# Minibinder mutations against a TrfB-domain protein

The surface covered by the binder combines a helical stretch of hydrophobic and charged side chains, a short loop, and a neighbouring helix bearing lysines. It belongs to a TrfB transcriptional repressor protein domain-containing protein from Streptomycetaceae, and the sequence shown may be just one domain.

Target sequence: MTTCITTPGCVMLLGMTETDWRNRVRAEDELLEQLAAATKQASQRRAAALLEGVAELGTATAVGNEFGITQQAVSKAIAKYRSALDQTTE

Starting minibinder, 86 residues: SNAHVAENDAALMLIDAHVDVVSAIDEVKRAGSLSARARRKILRHHRRLKRLIREFKKKFPNSTRIQQLADLLGTVADYMVAKALA

Modelled complex:
Amino acid sequence: MTTCITTPGCVMLLGMTETDWRNRVRAEDELLEQLAAATKQASQRRAAALLEGVAELGTATAVGNEFGITQQAVSKAIAKYRSALDQTTE
Amino acid sequence: SNAHVAENDAALMLIDAHVDVVSAIDEVKRAGSLSARARRKILRHHRRLKRLIREFKKKFPNSTRIQQLADLLGTVADYMVAKALA
Repeated sequence: MTTCITTPGCVMLLGMTETDWRNRVRAEDELLEQLAAATKQASQRRAAALLEGVAELGTATAVGNEFGITQQAVSKAIAKYRSALDQTTE
Repeated sequence: SNAHVAENDAALMLIDAHVDVVSAIDEVKRAGSLSARARRKILRHHRRLKRLIREFKKKFPNSTRIQQLADLLGTVADYMVAKALA
């Protein structure tokens, strides 16, 4: 390891080192934003799939029994995203 | 069993509360400005998520799934709220 980093001429090398950790912070920040968006999108798609399941099995209770959750959890997920699906007039 | 259902329902409540935080932030992004009402809504949902995280980490201390989910959702929400309210 070279100890050039303490001279004014080495600011560019220190900048490259600091830029590396700064880029890693920015990358993880971007990942956190992507995870937030992905979680929201997965929740919406999951609710759409639950709605299809209720249509097929006849009740939210039957769907809940299959996935080990309450009928209330199924109905709540569906209701939350069903209104968003119905907001457009087209 | 009822224990499995309670744990599954808890996981879904955490996810629901997290999505409420993200959705409130998305409303601000669409509006292009952070109104006082929007700030209060974001903080209200964030506080609810934090309460549920504490509650379910205590209620399910041996559930790796609940512990990891709560930590992930808390970390993401804390970051997103801090950024949105900056």

All structures and binding effects here are model predictions, and experiments might show something different.

The binder starts with its first helix running from the target's Gly68–Thr70 loop past Lys80 to Ala36, while its third helix covers target Asp29 to Ala36. Each round mutates the running best, which is initially the starting design. Mutations always refer to the binder, and the partners they contact belong to the target.

## Round 1: p.Val5Leu, p.Leu72Phe, p.Leu73Asp

Val5, in the first helix, rests on target Gly68 and Ile69. In the third helix, Leu72 and Leu73 graze target Leu35 and Thr39, respectively. Predicted binding after these mutations is weaker, and no reliable pose emerges. Placing a charge at a hydrophobic position may be costly, but the effects cannot be separated.

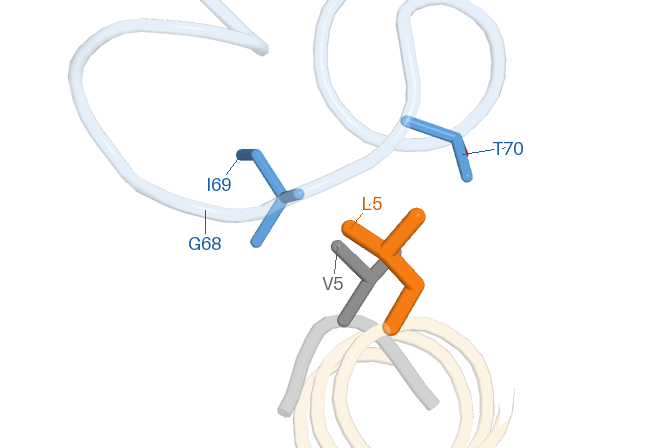
The p.Val5Leu site beside target Gly68, Ile69 and Thr70, with the old side chain gray, the new one orange and target residues blue. These views use one predicted model apiece and draw its polar contacts as dashes; the text goes by what most predictions agree on, which may be fewer bonds.

## Round 2: p.Val22Phe

Val22, in the first helix, packs against target Ala36. The expectation is that p.Val22Phe weakens binding. The complex cannot be placed with confidence, so contacts offer no explanation, though the ring may fit poorly among this design's other side chains.

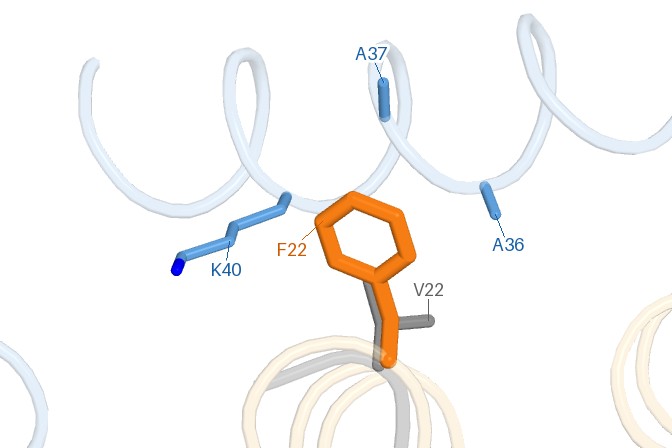
The p.Val22Phe site with target Ala36, Ala37 and Lys40.

## Round 3: p.Asp16Gln

Asp16, midway along the first helix, forms salt bridges with target Lys76 and Lys80, and its backbone hydrogen-bonds to Lys80. Against the running best, p.Asp16Gln is predicted to be worse. The pose is uncertain. Glutamine is longer and neutral, and this lysine-lined spot probably prefers a short acid.

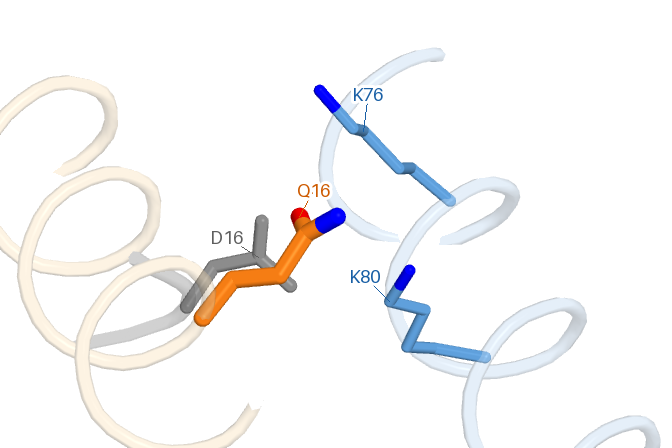
The p.Asp16Gln site with target Lys76 and Lys80.

## Round 4: p.Val5Leu, p.Leu12Met, p.Val19Ser, p.Asp26Glu

Along the first helix, Val5 touches the target loop, Leu12 meets target Arg46 and Ile69, Val19 lies against target Lys40 and Lys80, and Asp26 pairs with that Lys40. Once these mutations are made, the modelled interaction is undermined, with no dependable pose. Serine would offer the lysine stems less nonpolar surface, which is one possible cause among several.

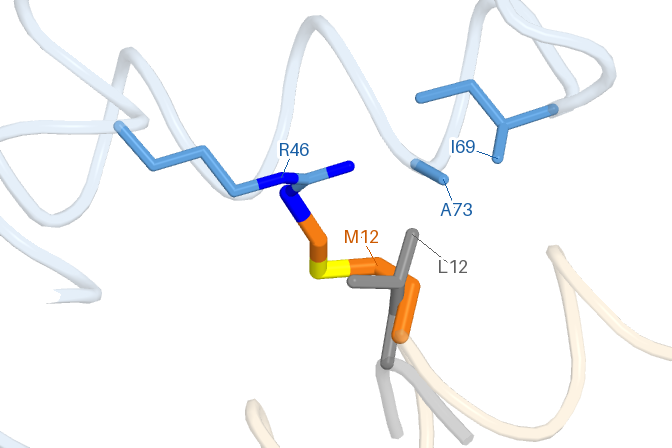
The p.Leu12Met site with target Arg46, Ile69 and Ala73.

## Round 5: p.Val5Ile, p.Ala77Val, p.Tyr79Arg

Val5 sits on the target loop, and Ala77 has no lasting target contact. Tyr79, in the third helix, covers target Asp29, Leu32 and Glu33 and hydrogen-bonds to Glu33. Binding is predicted to be weaker, and the binder's placement is unresolved. Arginine complements the acids in charge but may be a poor substitute for the ring's packing.

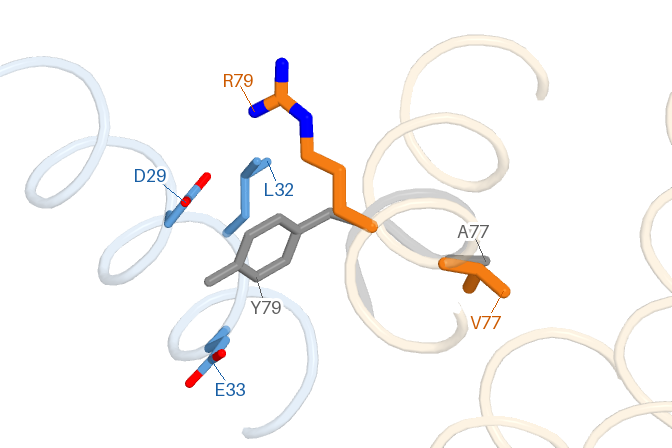
The p.Tyr79Arg and p.Ala77Val sites with target Asp29, Leu32 and Glu33.

## Round 6: p.Val5Asn, p.Leu12Val, p.Lys83Phe

Val5 and Leu12 share target Ile69, while Lys83, near the end of the third helix, forms a salt bridge with target Glu33. This combination is expected to weaken binding. No convincing pose results. Phenylalanine cannot keep the charge pair and valine shortens the reach at position 12, so either could contribute.

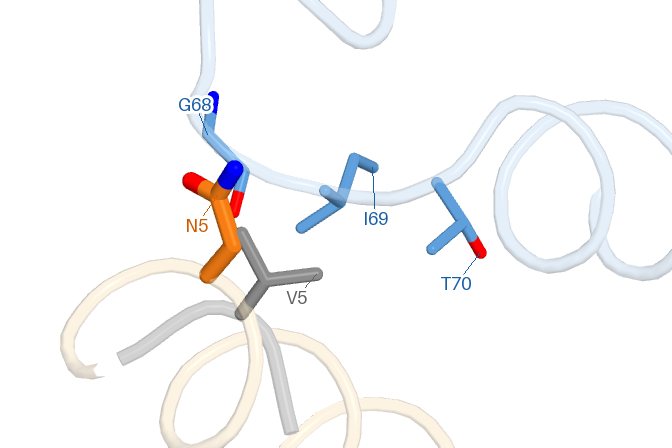
The p.Val5Asn site with target Gly68, Ile69 and Thr70.

## Round 7: p.Val22Leu

Val22 has target Ala36 as its packing partner. Compared with the running best, p.Val22Leu is predicted to be about equivalent. Leucine rests on the same alanine, so its extra carbon apparently adds little. The starting design is retained.

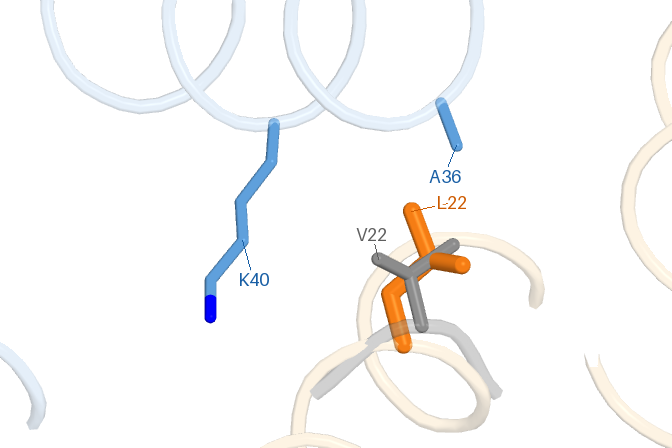
The p.Val22Leu site with target Ala36 and Lys40.

## Round 8: p.Leu12Thr, p.Arg54Lys, p.Tyr79Arg, p.Met80Leu

Leu12 contacts target Arg46 and Ile69, Tyr79 covers the patch around target Leu32, and Met80 lies on target Glu33 and Ala36. Arg54, in the second helix, has no regular partner. With these mutations, the computed interaction is weakened and lacks a trustworthy pose. Lost packing at positions 12 and 79 is a plausible cause, though neither is isolated.

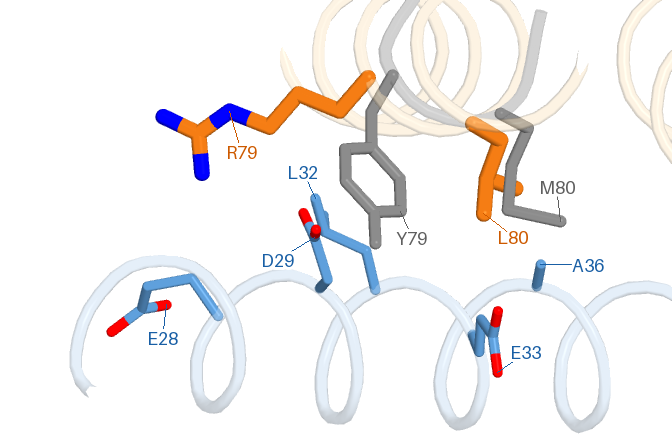
The p.Tyr79Arg and p.Met80Leu sites with target Glu28, Asp29, Leu32, Glu33 and Ala36.

## Round 9: p.Asp16Ser, p.Thr75Phe, p.Lys83Tyr

Asp16 pairs with target Lys76 and Lys80, Lys83 pairs with target Glu33, and Thr75 brushes target Leu32. Predicted binding is weaker, with no settled pose. Removing complementary charges from both contacting helices may explain this, although the added bulk at position 75 could also matter.

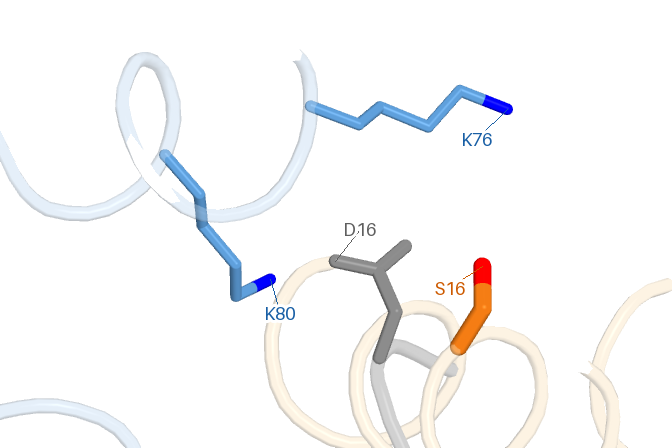
The p.Asp16Ser site with target Lys76 and Lys80.

## Round 10: p.Leu12Phe

Leu12, in the first helix, packs against target Arg46 and Ile69. The prediction is that p.Leu12Phe strengthens binding, and it is carried forward. Phe12 lies against Arg46, although the Ile69 contact is not seen in this model. A flat aromatic face probably suits the arginine's long stem and planar, charged tip better than leucine does.

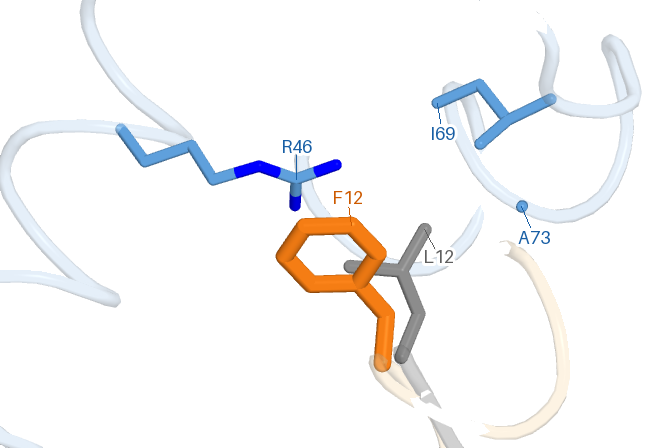
The p.Leu12Phe site with target Arg46, Ile69 and Ala73.

## Round 11: p.Val5Thr, p.Val22Phe, p.Val28Ala, p.Met80Leu

Val5 touches target Gly68 and Ile69, Val22 touches target Ala36, and Met80 touches target Glu33 and Ala36. Val28 makes no consistent target contact. Relative to the running best, the set is predicted to be better, and all four mutations are kept.

Thr5 preserves the loop contacts, Phe22 spreads across target Ala36, Ala37 and Lys40, Leu80 retains only Glu33, and Ala28 stays clear. Binder Ser23 gains a hydrogen bond to target Lys40. Meanwhile, binder Asp16 and Asp26 lose their salt bridges to target Lys80 and Lys40, respectively, and binder Val76 leaves target Ala36.

Since p.Val22Phe alone fares worse in round 2, context seems to matter. Leu80 may leave the ring room near Ala36, but no single mutation can take the credit.

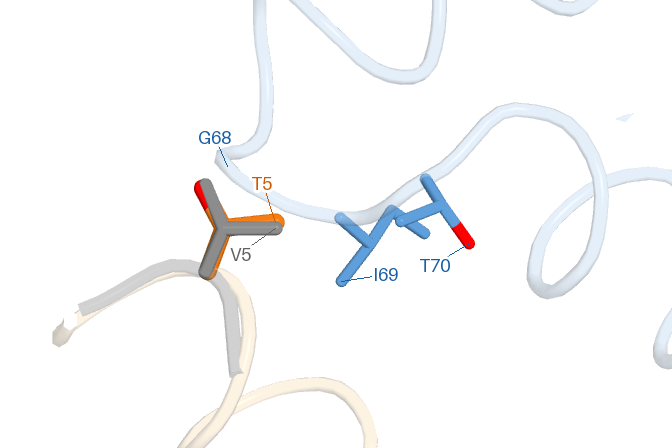
The p.Val5Thr site with target Gly68, Ile69 and Thr70.

## Round 12: p.Phe12Pro, p.Arg37Lys, p.Arg40Lys, p.Tyr79Phe

Phe12 now contacts both target Arg46 and Ile69, and Tyr79 rests on target Asp29. The binder's Arg37 and Arg40, in the second helix, have no steady partners. Once these mutations are made, the predicted interaction is severely undermined, with no reliable pose. Proline is the leading suspect, because it removes the aromatic ring and tends to break helices.

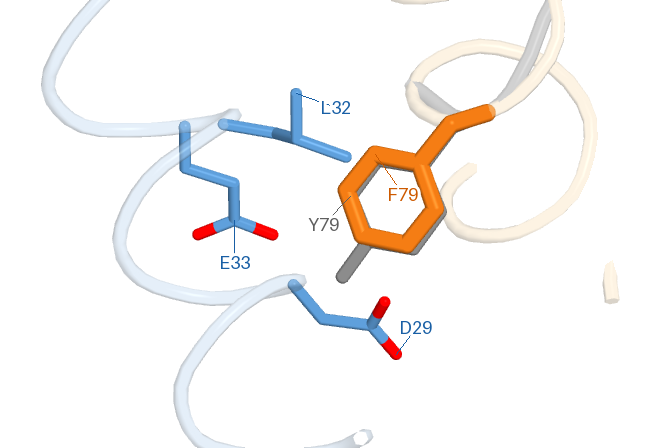
The p.Tyr79Phe site with target Asp29, Leu32 and Glu33.

## Round 13: p.His18Ala, p.Ser23Trp, p.Val76Ala

In the first helix, His18 skims target Ala36 and Ser23 hydrogen-bonds to target Lys40. Val76, in the third, packs against target Leu32. Predicted binding after these mutations is much stronger, and this design becomes the running best.

Trp23 packs against target Lys40 and Tyr81 and hydrogen-bonds to Tyr81. Ala76 keeps Leu32, while Ala18 has no stable target contact. Binder Val19 gains packing on target Lys80, Phe22 trades target Ala37 for Thr39, and Asp26 recovers its salt bridge to target Lys40. The indole probably helps by combining a broad surface with a hydrogen-bond donor, and the alanines may let the helices settle closer. Their separate contributions are unknown.

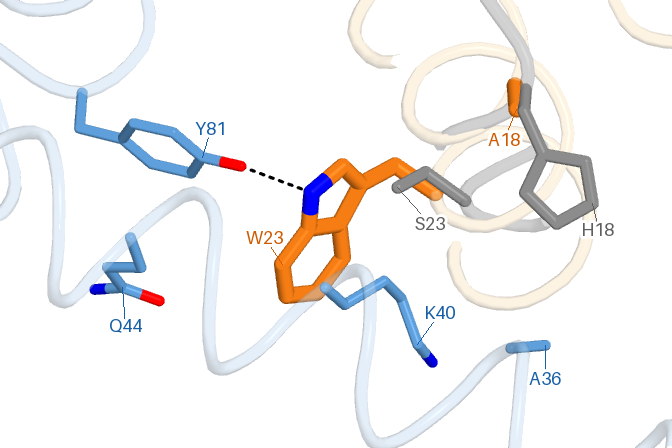
The p.Ser23Trp and p.His18Ala sites with target Ala36, Lys40, Gln44 and Tyr81.

## Round 14: p.Asn8Asp, p.Asp16Glu, p.Leu72Asp, p.Thr75Val

Asn8 hydrogen-bonds to the backbone of target Gly68, and Asp16 now packs against target Lys80. Leu72 and Thr75 rest on target Leu35 and Leu32, respectively. The set is expected to weaken binding greatly, and the pose is unresolved. Aspartate lacks asparagine's side-chain donor and is a poor neighbour for leucine, so positions 8 and 72 are both plausible causes.

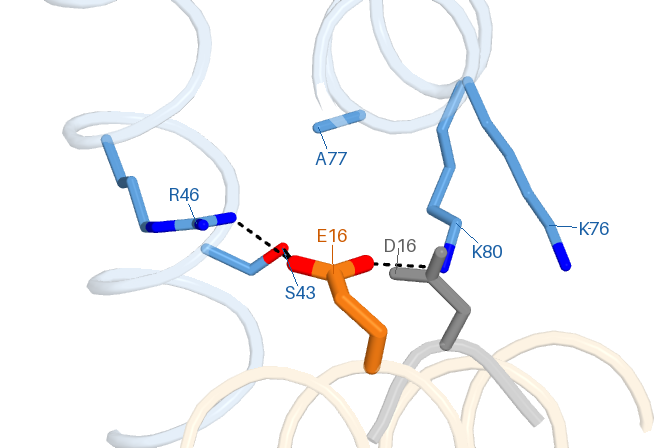
The p.Asp16Glu site with target Ser43, Arg46, Lys76, Ala77 and Lys80.

## Round 15: p.Phe12Leu, p.Phe22Val, p.Trp23Ser, p.Thr64Ser

Phe12 covers target Arg46 and Ile69, Phe22 covers target Ala36, Thr39 and Lys40, and Trp23 engages target Lys40 and Tyr81. Thr64 has no persistent target contact. Against the running best, the variant is predicted to be far worse, with no dependable pose. Reverting the aromatics together probably removes much of the first helix's packing surface.

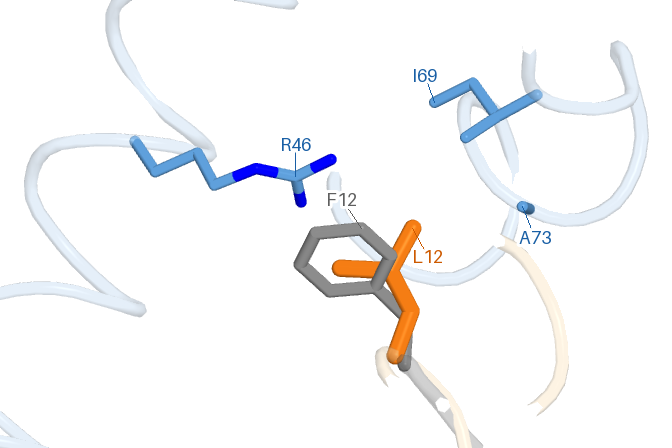
The p.Phe12Leu site with target Arg46, Ile69 and Ala73.

## Round 16: p.Asp16Tyr

Asp16 lies against target Lys80. With p.Asp16Tyr, the modelled interaction is weakened. Tyr16 hydrogen-bonds to target Arg46 and packs on target Ala77 and Lys80. Binder Thr5 gains target Thr70, and Trp23 gains target Lys80 but loses its hydrogen bond to Tyr81. That loss, or the missing negative charge near the lysines, may outweigh the added contacts.

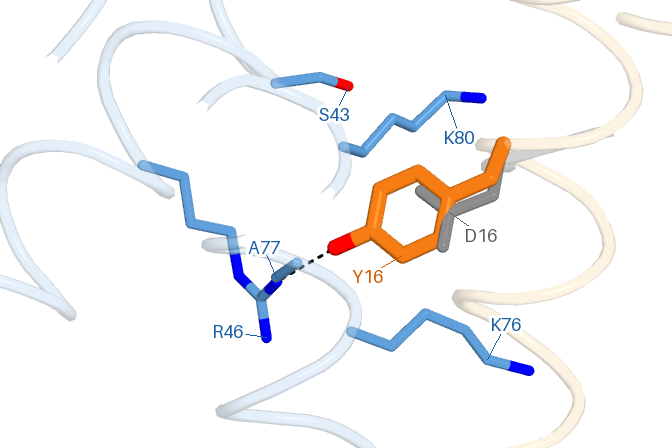
The p.Asp16Tyr site with target Ser43, Arg46, Lys76, Ala77 and Lys80.

## Round 17: p.Tyr79Lys

Tyr79 spans target Asp29, Leu32 and Glu33, with a hydrogen bond to Glu33. Predicted binding after p.Tyr79Lys is much weaker. Lys79 packs against Asp29 and forms a salt bridge with it, but loses Leu32 and Glu33. An exposed charge pair apparently cannot replace the ring's coverage, which also fits the arginine variants.

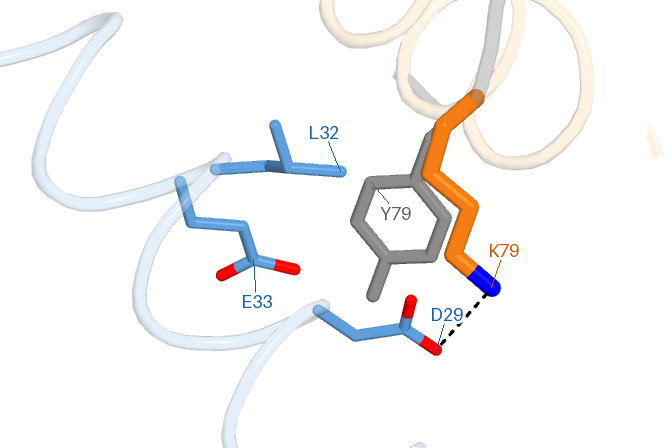
The p.Tyr79Lys site with target Asp29, Leu32 and Glu33.

## Round 18: p.Asn2Gly, p.Asp16Leu, p.Asp26Asn, p.Leu72Asn

Asn2, in a loop, has no lasting target contact. Asp16 touches target Lys80, Asp26 pairs with target Lys40, and Leu72 packs on target Leu35. These mutations are expected to weaken binding sharply, and no convincing pose remains. Likely contributors are the loss of acids facing the lysines and a polar amide replacing hydrophobic packing.

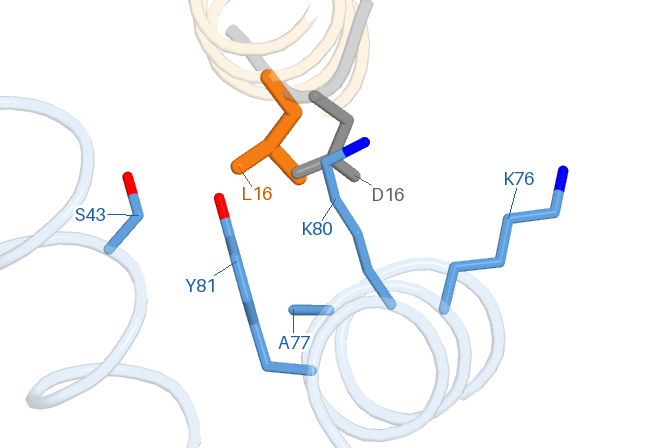
The p.Asp16Leu site with target Ser43, Lys76, Ala77, Lys80 and Tyr81.

## The overall best design

The round 13 design is the best overall, with a confidently modelled interface and far better predicted binding than the start. It carries p.Val5Thr, p.Leu12Phe, p.His18Ala, p.Val22Phe, p.Ser23Trp, p.Val28Ala, p.Val76Ala and p.Met80Leu.

Final sequence: SNAHTAENDAAFMLIDAAVDVFWAIDEAKRAGSLSARARRKILRHHRRLKRLIREFKKKFPNSTRIQQLADLLGTAADYLVAKALA

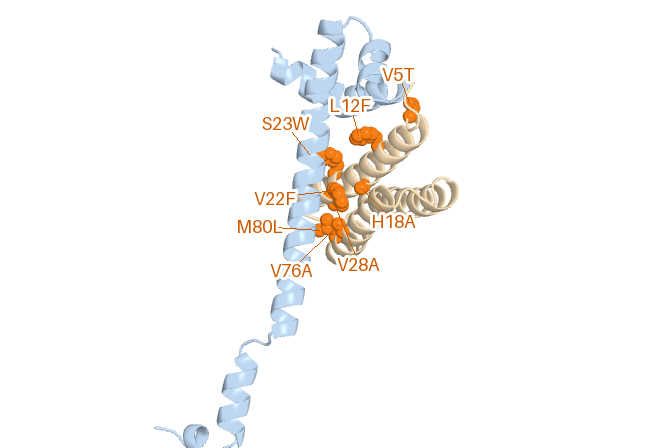
The whole final complex, with the target pale blue, the binder pale orange and side chains that differ from the start as orange spheres.

## What this target wants from a binder

The predictions favor aromatic side chains laid against the target's long charged residues: Phe12 on target Arg46, Phe22 and Trp23 around target Lys40, and Tyr79 across target Asp29, Leu32 and Glu33. Positions 12 and 79 have support from single mutations. Phe22 and Trp23 are favored only in combination with other changes, including the small Ala18 and Ala76.

Around these rings, the favored design keeps complementary charges, with Asp16 and Asp20 by target Lys80, Asp26 by target Lys40, and Lys83 by target Glu33. Binder Thr5, Asn8 and Asp9 hold the target loop through packing and hydrogen bonds. Val19 supplies compact nonpolar packing near target Thr39, Lys40, Ser43 and Lys80, while Leu72, Thr75 and Ala76 cover the target's Leu32 and Leu35.

The predictions argue against replacing Asp16 or exchanging Tyr79 for a positive charge. On the less direct evidence of combined mutations, they also disfavor proline or small side chains at position 12, polar residues at position 72, and removing the first helix's aromatics together.